# A minibinder against the acetolactate synthase small subunit

An exposed isoleucine, flanked by other hydrophobic side chains and ringed by polar and charged ones, marked a helical site on the small subunit of bacterial acetolactate synthase. A 67-residue minibinder was varied against this target. All structures were computed, and each substitution's effect was inferred from the predicted interface rather than measured.

Target sequence: MRKHTISVLVENKFGVLARVAGLFSGRGYNICSLTVNQTHNPKFSQMTIVTSGDEAVLEQINKQLNKLVDVISVNDLTGSDFIESEMVLLKIKATDFEQRSKIIQLVEIFKGKIALVNSEEIGIEIHGHAEKIDNFIDLLSEFEILETARSGRVAISRNIGSIQIQERK

Starting binder: SDKALLEKKDGIALYRFKTFDSAIAYGLGVVYQPERYELLMFRPDRERPGHFLIRVRFKPGAEDNLN

Co-folded model of the target and the binder:
Amino acid sequence: MRKHTISVLVENKFGVLARVAGLFSGRGYNICSLTVNQTHNPKFSQMTIVTSGDEAVLEQINKQLNKLVDVISVNDLTGSDFIESEMVLLKIKATDFEQRSKIIQLVEIFKGKIALVNSEEIGIEIHGHAEKIDNFIDLLSEFEILETARSGRVAISRNIGSIQIQERK
Amino acid sequence: SDKALLEKKDGIALYRFKTFDSAIAYGLGVVYQPERYELLMFRPDRERPGHFLIRVRFKPGAEDNLN
Repeated sequence: MRKHTISVLVENKFGVLARVAGLFSGRGYNICSLTVNQTHNPKFSQMTIVTSGDEAVLEQINKQLNKLVDVISVNDLTGSDFIESEMVLLKIKATDFEQRSKIIQLVEIFKGKIALVNSEEIGIEIHGHAEKIDNFIDLLSEFEILETARSGRVAISRNIGSIQIQERK
Repeated sequence: SDKALLEKKDGIALYRFKTFDSAIAYGLGVVYQPERYELLMFRPDRERPGHFLIRVRFKPGAEDNLN
């Protein structure tokens, strides 16, 4: 099942997130991840939705999102050139020197940050492409991960040009 | 040596390591010399449990030996 990354620009109105999410749930579309926050202009919010499905499903998602009154634009970034990033915070049980040393060296290799250290735990921040984060977590298979908080993918187009705001909605 | 070259093309090498410690040591060498190397991938080998894969790009003029 192929994953697609969709960028959605919305007016920052009460209930808009629920309407977008409701569209997906009501039609049985899968949401692999969803991010949302205000843009530099507080009247608007940007959402990055990662979903799985074939091209017909994605065409329907695009059409249905564009029908929502608060949706300004929908940009399917899949198959185009885009910039993306994701962040994870991890807390790992690390009670002996060998475990702690391996974890700290892995964090160095992945250019992460140590956010917490005490006698029993190490807290870590890693950012980058989703695959980098997946690989880091997979390398921790011999360790006990106590807590994970993962943002999900954020993405913007690399294409030269401006995003056009469609005011019909 | 724990390190085996699986593939090298266009300045990009894929290595397999028999131990976690040897993979970590190599990975540190790569990231501490960013003028020579770029780490592209580090993960467990899904086909050989207990082994690890590192993909590295060699910048122009760099050799594939870390010392």

The binder's first helix laid Phe20, Ile24, Leu28 and Val31 along the target helix bearing Leu106 and Ile109. From the binder's sheet, Phe42, Pro44 and Phe52 gathered around target Leu139. This design was the first lead.

## The third strand and the facing helix

Swapped into the current lead together, leucine 39 to arginine and arginine 43 to aspartate were predicted to impair binding severely. On the binder's third strand, Leu39 had grazed target Ile109, and Arg43 had rested against target Asn135. The candidate could not be placed reliably on the target, and neither substitution could be blamed alone.

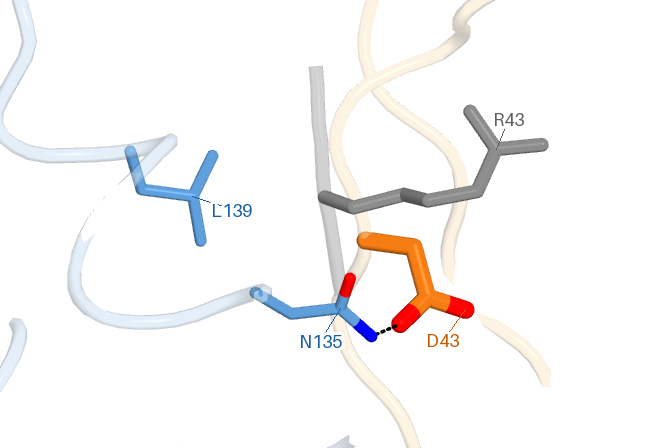
Arginine 43 to aspartate, with the old side chain gray, the new one orange, and target Asn135 and Leu139 blue. Here and below, any dashes link polar atoms that lie close in one sampled model; the text counts only contacts that most of the models share.

The likely effect of phenylalanine 42 to serine was much weaker predicted binding. The ring had reached from the third strand into the target's hydrophobic patch of Leu106, Ile109, Phe110 and Leu139. Small, polar serine presumably could not cover that surface, and no dependable binding arrangement emerged.

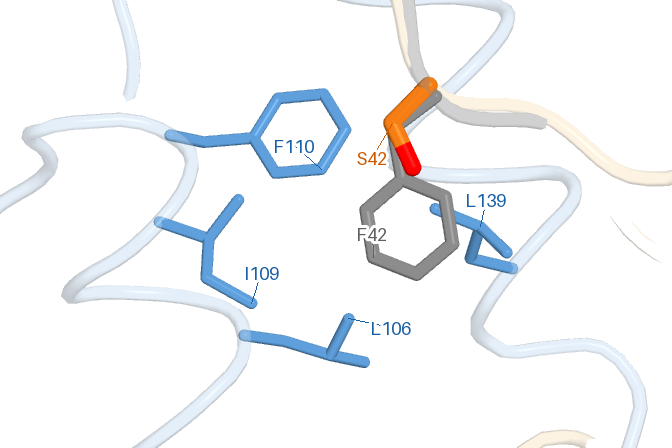
Phenylalanine 42 to serine, with target Leu106, Ile109, Phe110 and Leu139.

For the leucine 28 to lysine candidate, computed affinity rose. This binder helix position lost contact with target Glu108 but still touched Gln105 and Ile109, and gained a hydrogen bond to Gln105. Lysine's hydrocarbon stem and polar tip may have suited this border of the patch. Lys28 was carried forward.

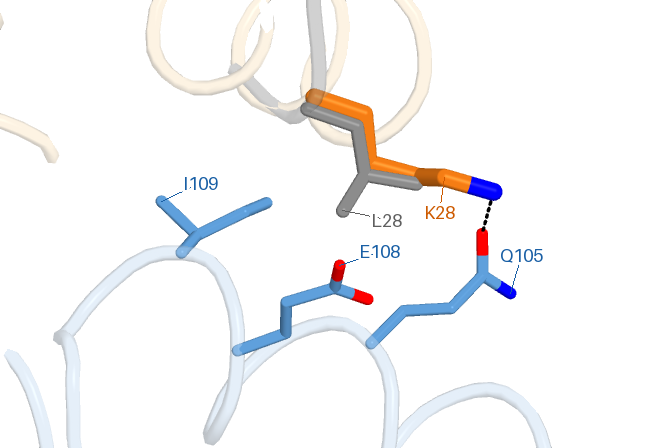
Leucine 28 to lysine, with target Gln105, Glu108 and Ile109.

Following arginine 43 to glutamine, the binder was expected to hold far less tightly. Glutamine touched target Asn135 as arginine had, so the contacts did not explain the loss, although a positive charge had gone.

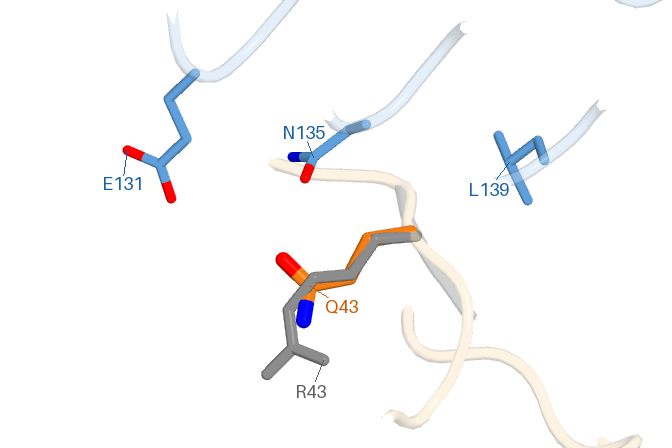
Arginine 43 to glutamine, with target Glu131, Asn135 and Leu139.

Placed in the current lead, arginine 43 to tryptophan impaired modelled binding. Contact with target Asn135 again survived, suggesting that a large neutral surface could not replace what arginine supplied.

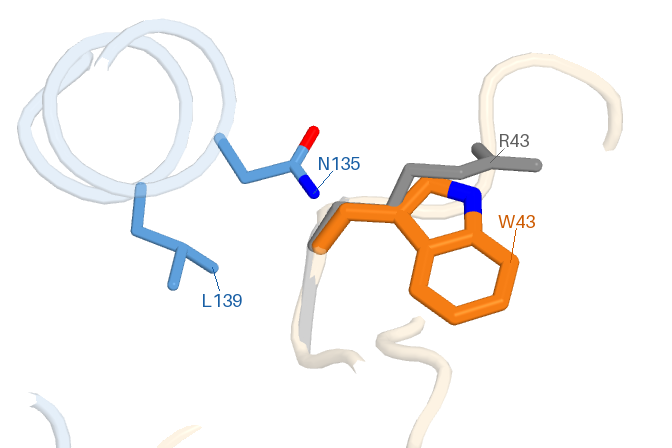
Arginine 43 to tryptophan, with target Asn135 and Leu139.

## The aromatic side chains

The predicted effect of phenylalanine 20 to tryptophan with lysine 28 to leucine was weaker binding. The larger ring on the binder helix kept target Leu106 but traded Glu142 for Lys102 and Leu139, while Leu28 gave up the hydrogen bond to Gln105. Target Lys102 also lost its salt bridge with binder Asp21 and its contact with Ile24. Tryptophan may have crowded its neighbors, but its effect was not isolated.

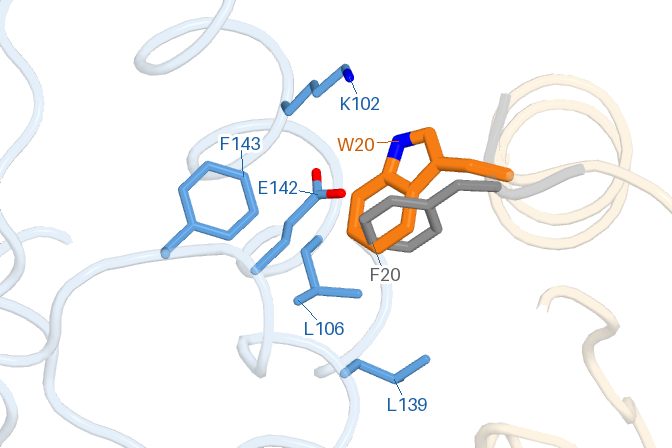
Phenylalanine 20 to tryptophan, with target Lys102, Leu106, Leu139 and Glu142.

For the candidate combining isoleucine 24 to threonine and phenylalanine 42 to tyrosine, computed affinity fell. Binder Tyr42 kept the phenylalanine's contacts. On the binder helix, the smaller, more polar Thr24 retained target Gln105 but left Lys102 and Leu106 for Ile109.

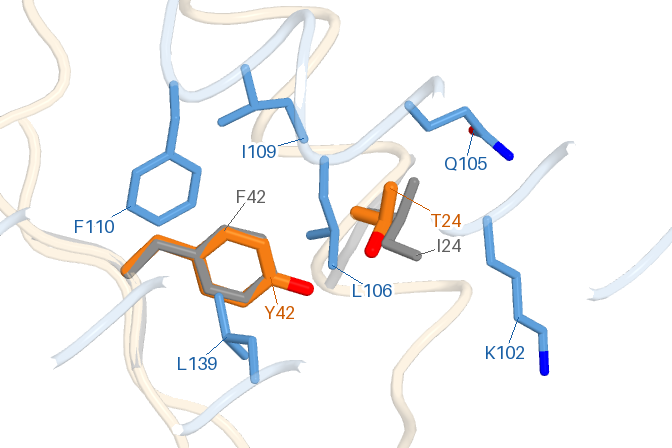
Isoleucine 24 to threonine and phenylalanine 42 to tyrosine, with target Lys102, Gln105, Leu106 and Ile109.

Following phenylalanine 42 to tyrosine alone, the binder was expected to hold about as tightly as the current lead, which stayed unchanged. Either ring covered the same target patch. This pointed to binder Thr24 as the cause of the previous loss, perhaps through poorer coverage of target Leu106.

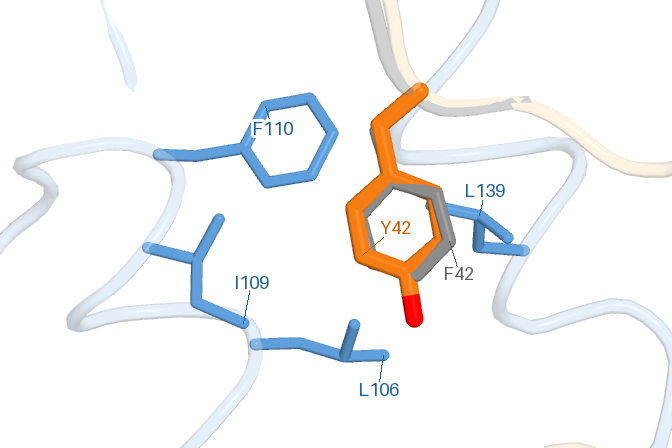
Phenylalanine 42 to tyrosine, with target Leu106, Ile109, Phe110 and Leu139.

Introduced on the binder's fourth strand, phenylalanine 52 to alanine sharply impaired predicted binding. Alanine lost the ring's steady contact with target Leu139, and binder Phe20 came away from target Leu106. Phe52 therefore seemed to support neighboring contacts as well as its own.

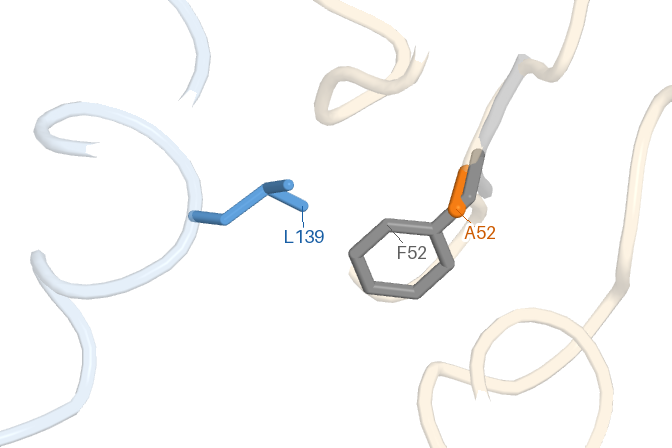
Phenylalanine 52 to alanine, with target Leu139.

## Along the binder helix

The computed effect of tyrosine 32 to arginine was stronger binding. Tyrosine had leaned on target Glu108 and hydrogen-bonded to it, whereas arginine formed a salt bridge, plausibly a better match for an exposed carboxylate. Elsewhere, binder Phe20 gained target Leu139, and binder Lys28 lost target Ile109. Arg32 joined Lys28 in the current lead.

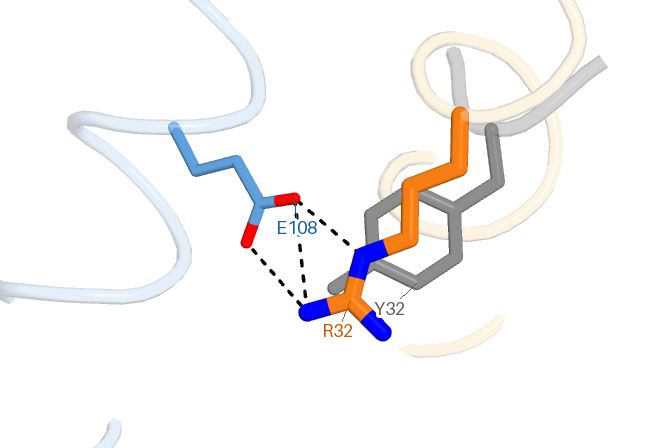
Tyrosine 32 to arginine, with target Glu108.

For the glycine 27 to alanine candidate, predicted affinity stayed about level. The added methyl group firmed up a glancing contact with target Ile109, and binder Lys28 shifted its packing from Gln105 to Ile109. The extra contact brought no evident benefit, and glycine was retained.

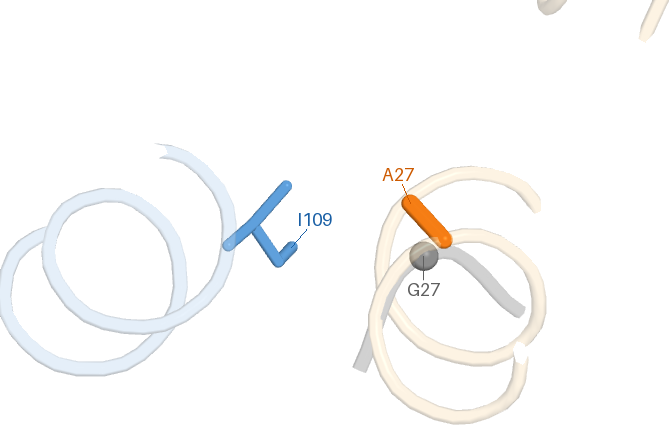
Glycine 27 to alanine, with target Ile109.

Following isoleucine 24 to aspartate and phenylalanine 52 to methionine, the binder was expected to hold far less tightly, and its position became uncertain. The original residues had covered target Leu106 and Leu139, respectively. A charge against hydrophobic surface, the loss of a rigid ring, or both could have been responsible.

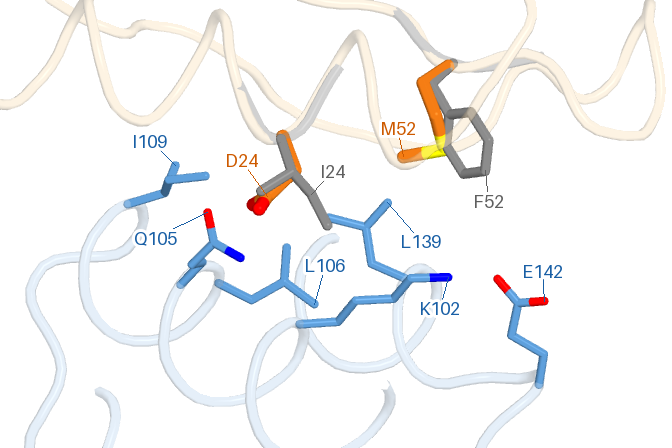
Isoleucine 24 to aspartate and phenylalanine 52 to methionine, overlaid on the earlier design's pose, with target Lys102, Leu106 and Leu139.

Swapped into the current lead, valine 31 to lysine greatly impaired modelled binding. Valine had sat against target Glu108 and Ile109. Lysine still touched Ile109 and hydrogen-bonded to its backbone, but it also lay against target Lys111, where repulsion probably outweighed the new bond.

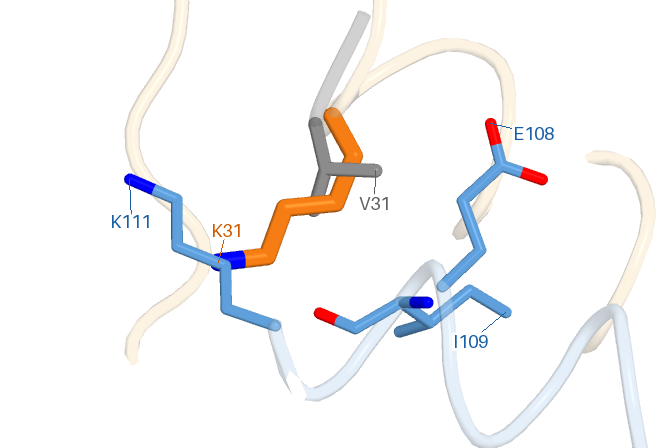
Valine 31 to lysine, with target Glu108, Ile109 and Lys111.

## The central patch and its rim

The predicted effect of arginine 43 to glutamate was weaker binding. The strand kept its contact with target Asn135 but now placed a negative charge near target Glu131. Repulsion may have contributed, yet charge could not explain why neutral glutamine had fared worse still.

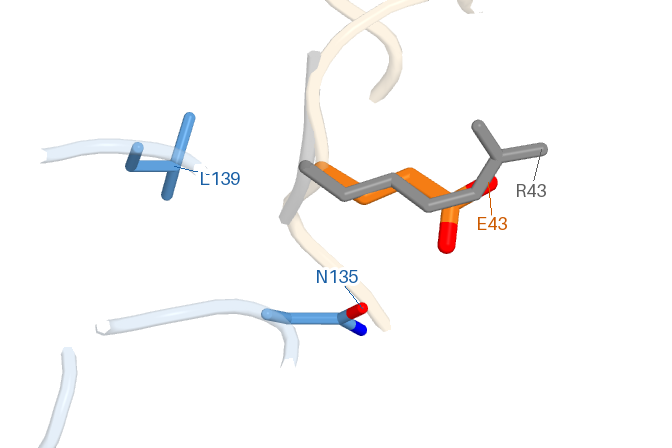
Arginine 43 to glutamate, with target Asn135 and Leu139.

For the phenylalanine 42 to alanine candidate, computed affinity fell steeply. Within the target patch, alanine reached only Phe110. Binder Phe20 also exchanged target Leu139 and Glu142 for Lys102, which binder Ile24 no longer touched. Being nonpolar was apparently insufficient without the ring's bulk.

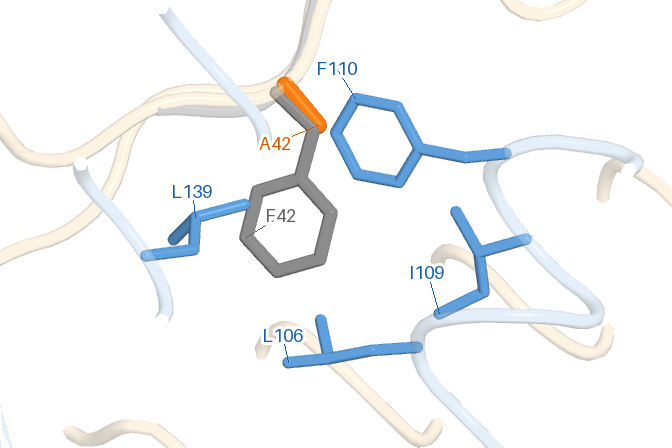
Phenylalanine 42 to alanine, with target Leu106, Ile109, Phe110 and Leu139.

Following alanine 25 to serine and lysine 28 to leucine, the binder was expected to hold more tightly, and both helix substitutions were kept. Neither residue at position 25 touched the target consistently. Leu28 surrendered the hydrogen bond to target Gln105 but, still resting on that residue, regained Glu108 and Ile109. Lysine had been preferred earlier, so the arrival of binder Arg32 may have changed the balance, although an indirect contribution from Ser25 could not be excluded.

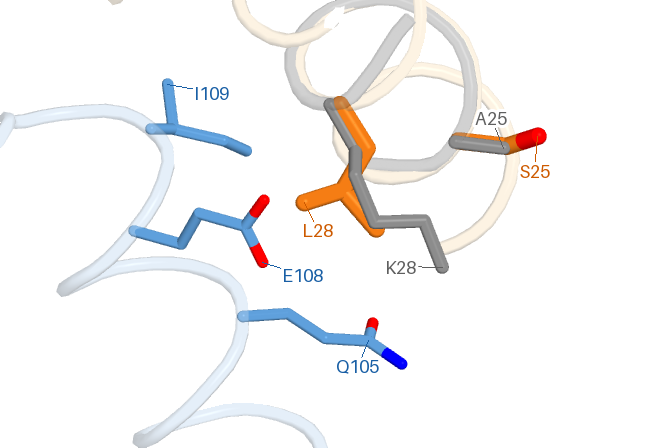
Alanine 25 to serine and lysine 28 to leucine, with target Gln105, Glu108 and Ile109.

Placed in this new lead, arginine 43 to lysine left predicted binding essentially unaltered and was not adopted. Lysine preserved both the contact with target Asn135 and the positive charge. Since neutral and acidic replacements had made that contact too, the charge seemed to be what mattered.

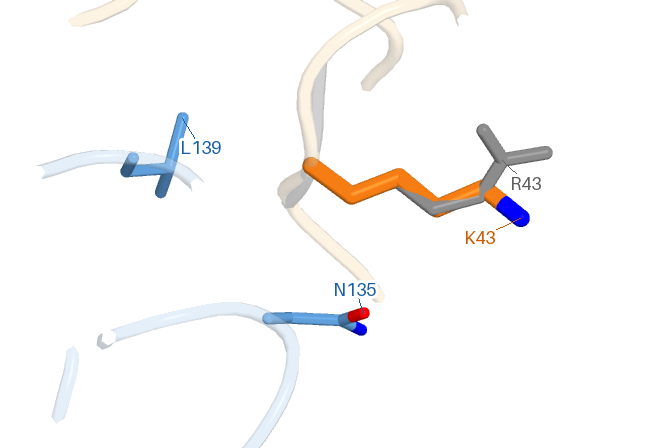
Arginine 43 to lysine, with target Asn135 and Leu139.

The modelled effect of phenylalanine 42 to arginine was much weaker binding, with no trustworthy placement on the target. Arginine had bulk, but burying its charge in the hydrophobic patch that the ring had covered was probably too costly.

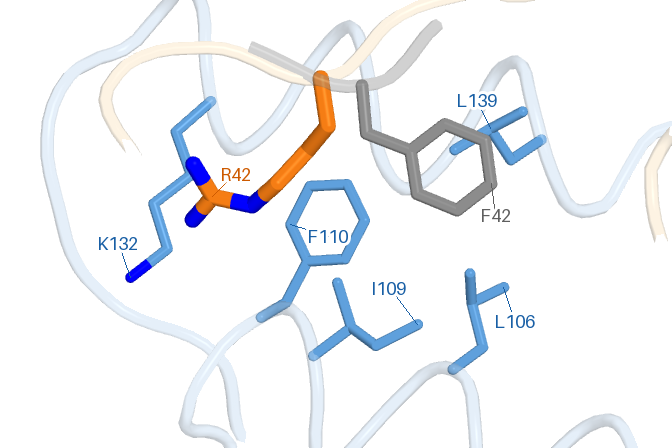
Phenylalanine 42 to arginine, with target Leu106, Ile109, Phe110, Lys132 and Leu139.

## The whole interface

The best design was the lead carrying alanine 25 to serine and tyrosine 32 to arginine, with position 28 restored to leucine. Its interface was modelled with confidence, and its predicted binding was far better than the starting binder's.

Final binder: SDKALLEKKDGIALYRFKTFDSAISYGLGVVRQPERYELLMFRPDRERPGHFLIRVRFKPGAEDNLN

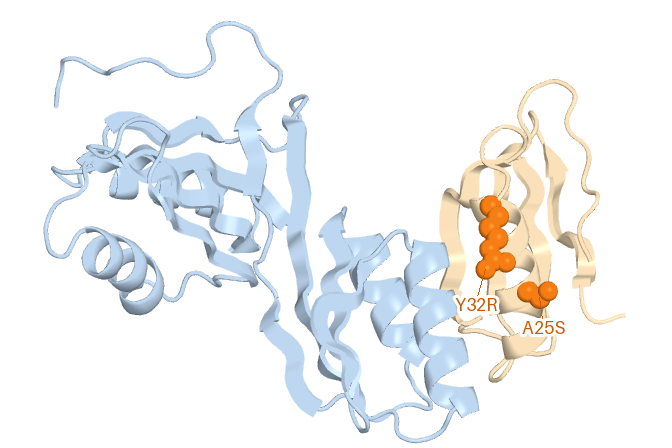
The final complex, with the target pale blue, the binder pale orange, and the changed side chains, Ser25 and Arg32, as orange spheres.

The predictions favored an aromatic center: phenylalanine or tyrosine at binder position 42 over target Leu106, Ile109, Phe110 and Leu139, with binder Phe52 against Leu139. Hydrophobic Phe20, Ile24, Leu28 and Val31 extended that surface along the binder helix, although the preference at position 28 appeared to depend on its neighbors.

At the rim, they favored complementary charge, with binder Arg32 facing target Glu108 and arginine or lysine at binder position 43 near target Asn135. The best design also retained salt bridges from binder Asp21 to target Lys102 and from binder Arg46 to target Asp138, neither tested directly. On the binder, the predictions argued against small or charged residues at position 42, alanine at 52, polar residues at 24, loss of the positive charge at 43, and a lysine at 31 beside target Lys111.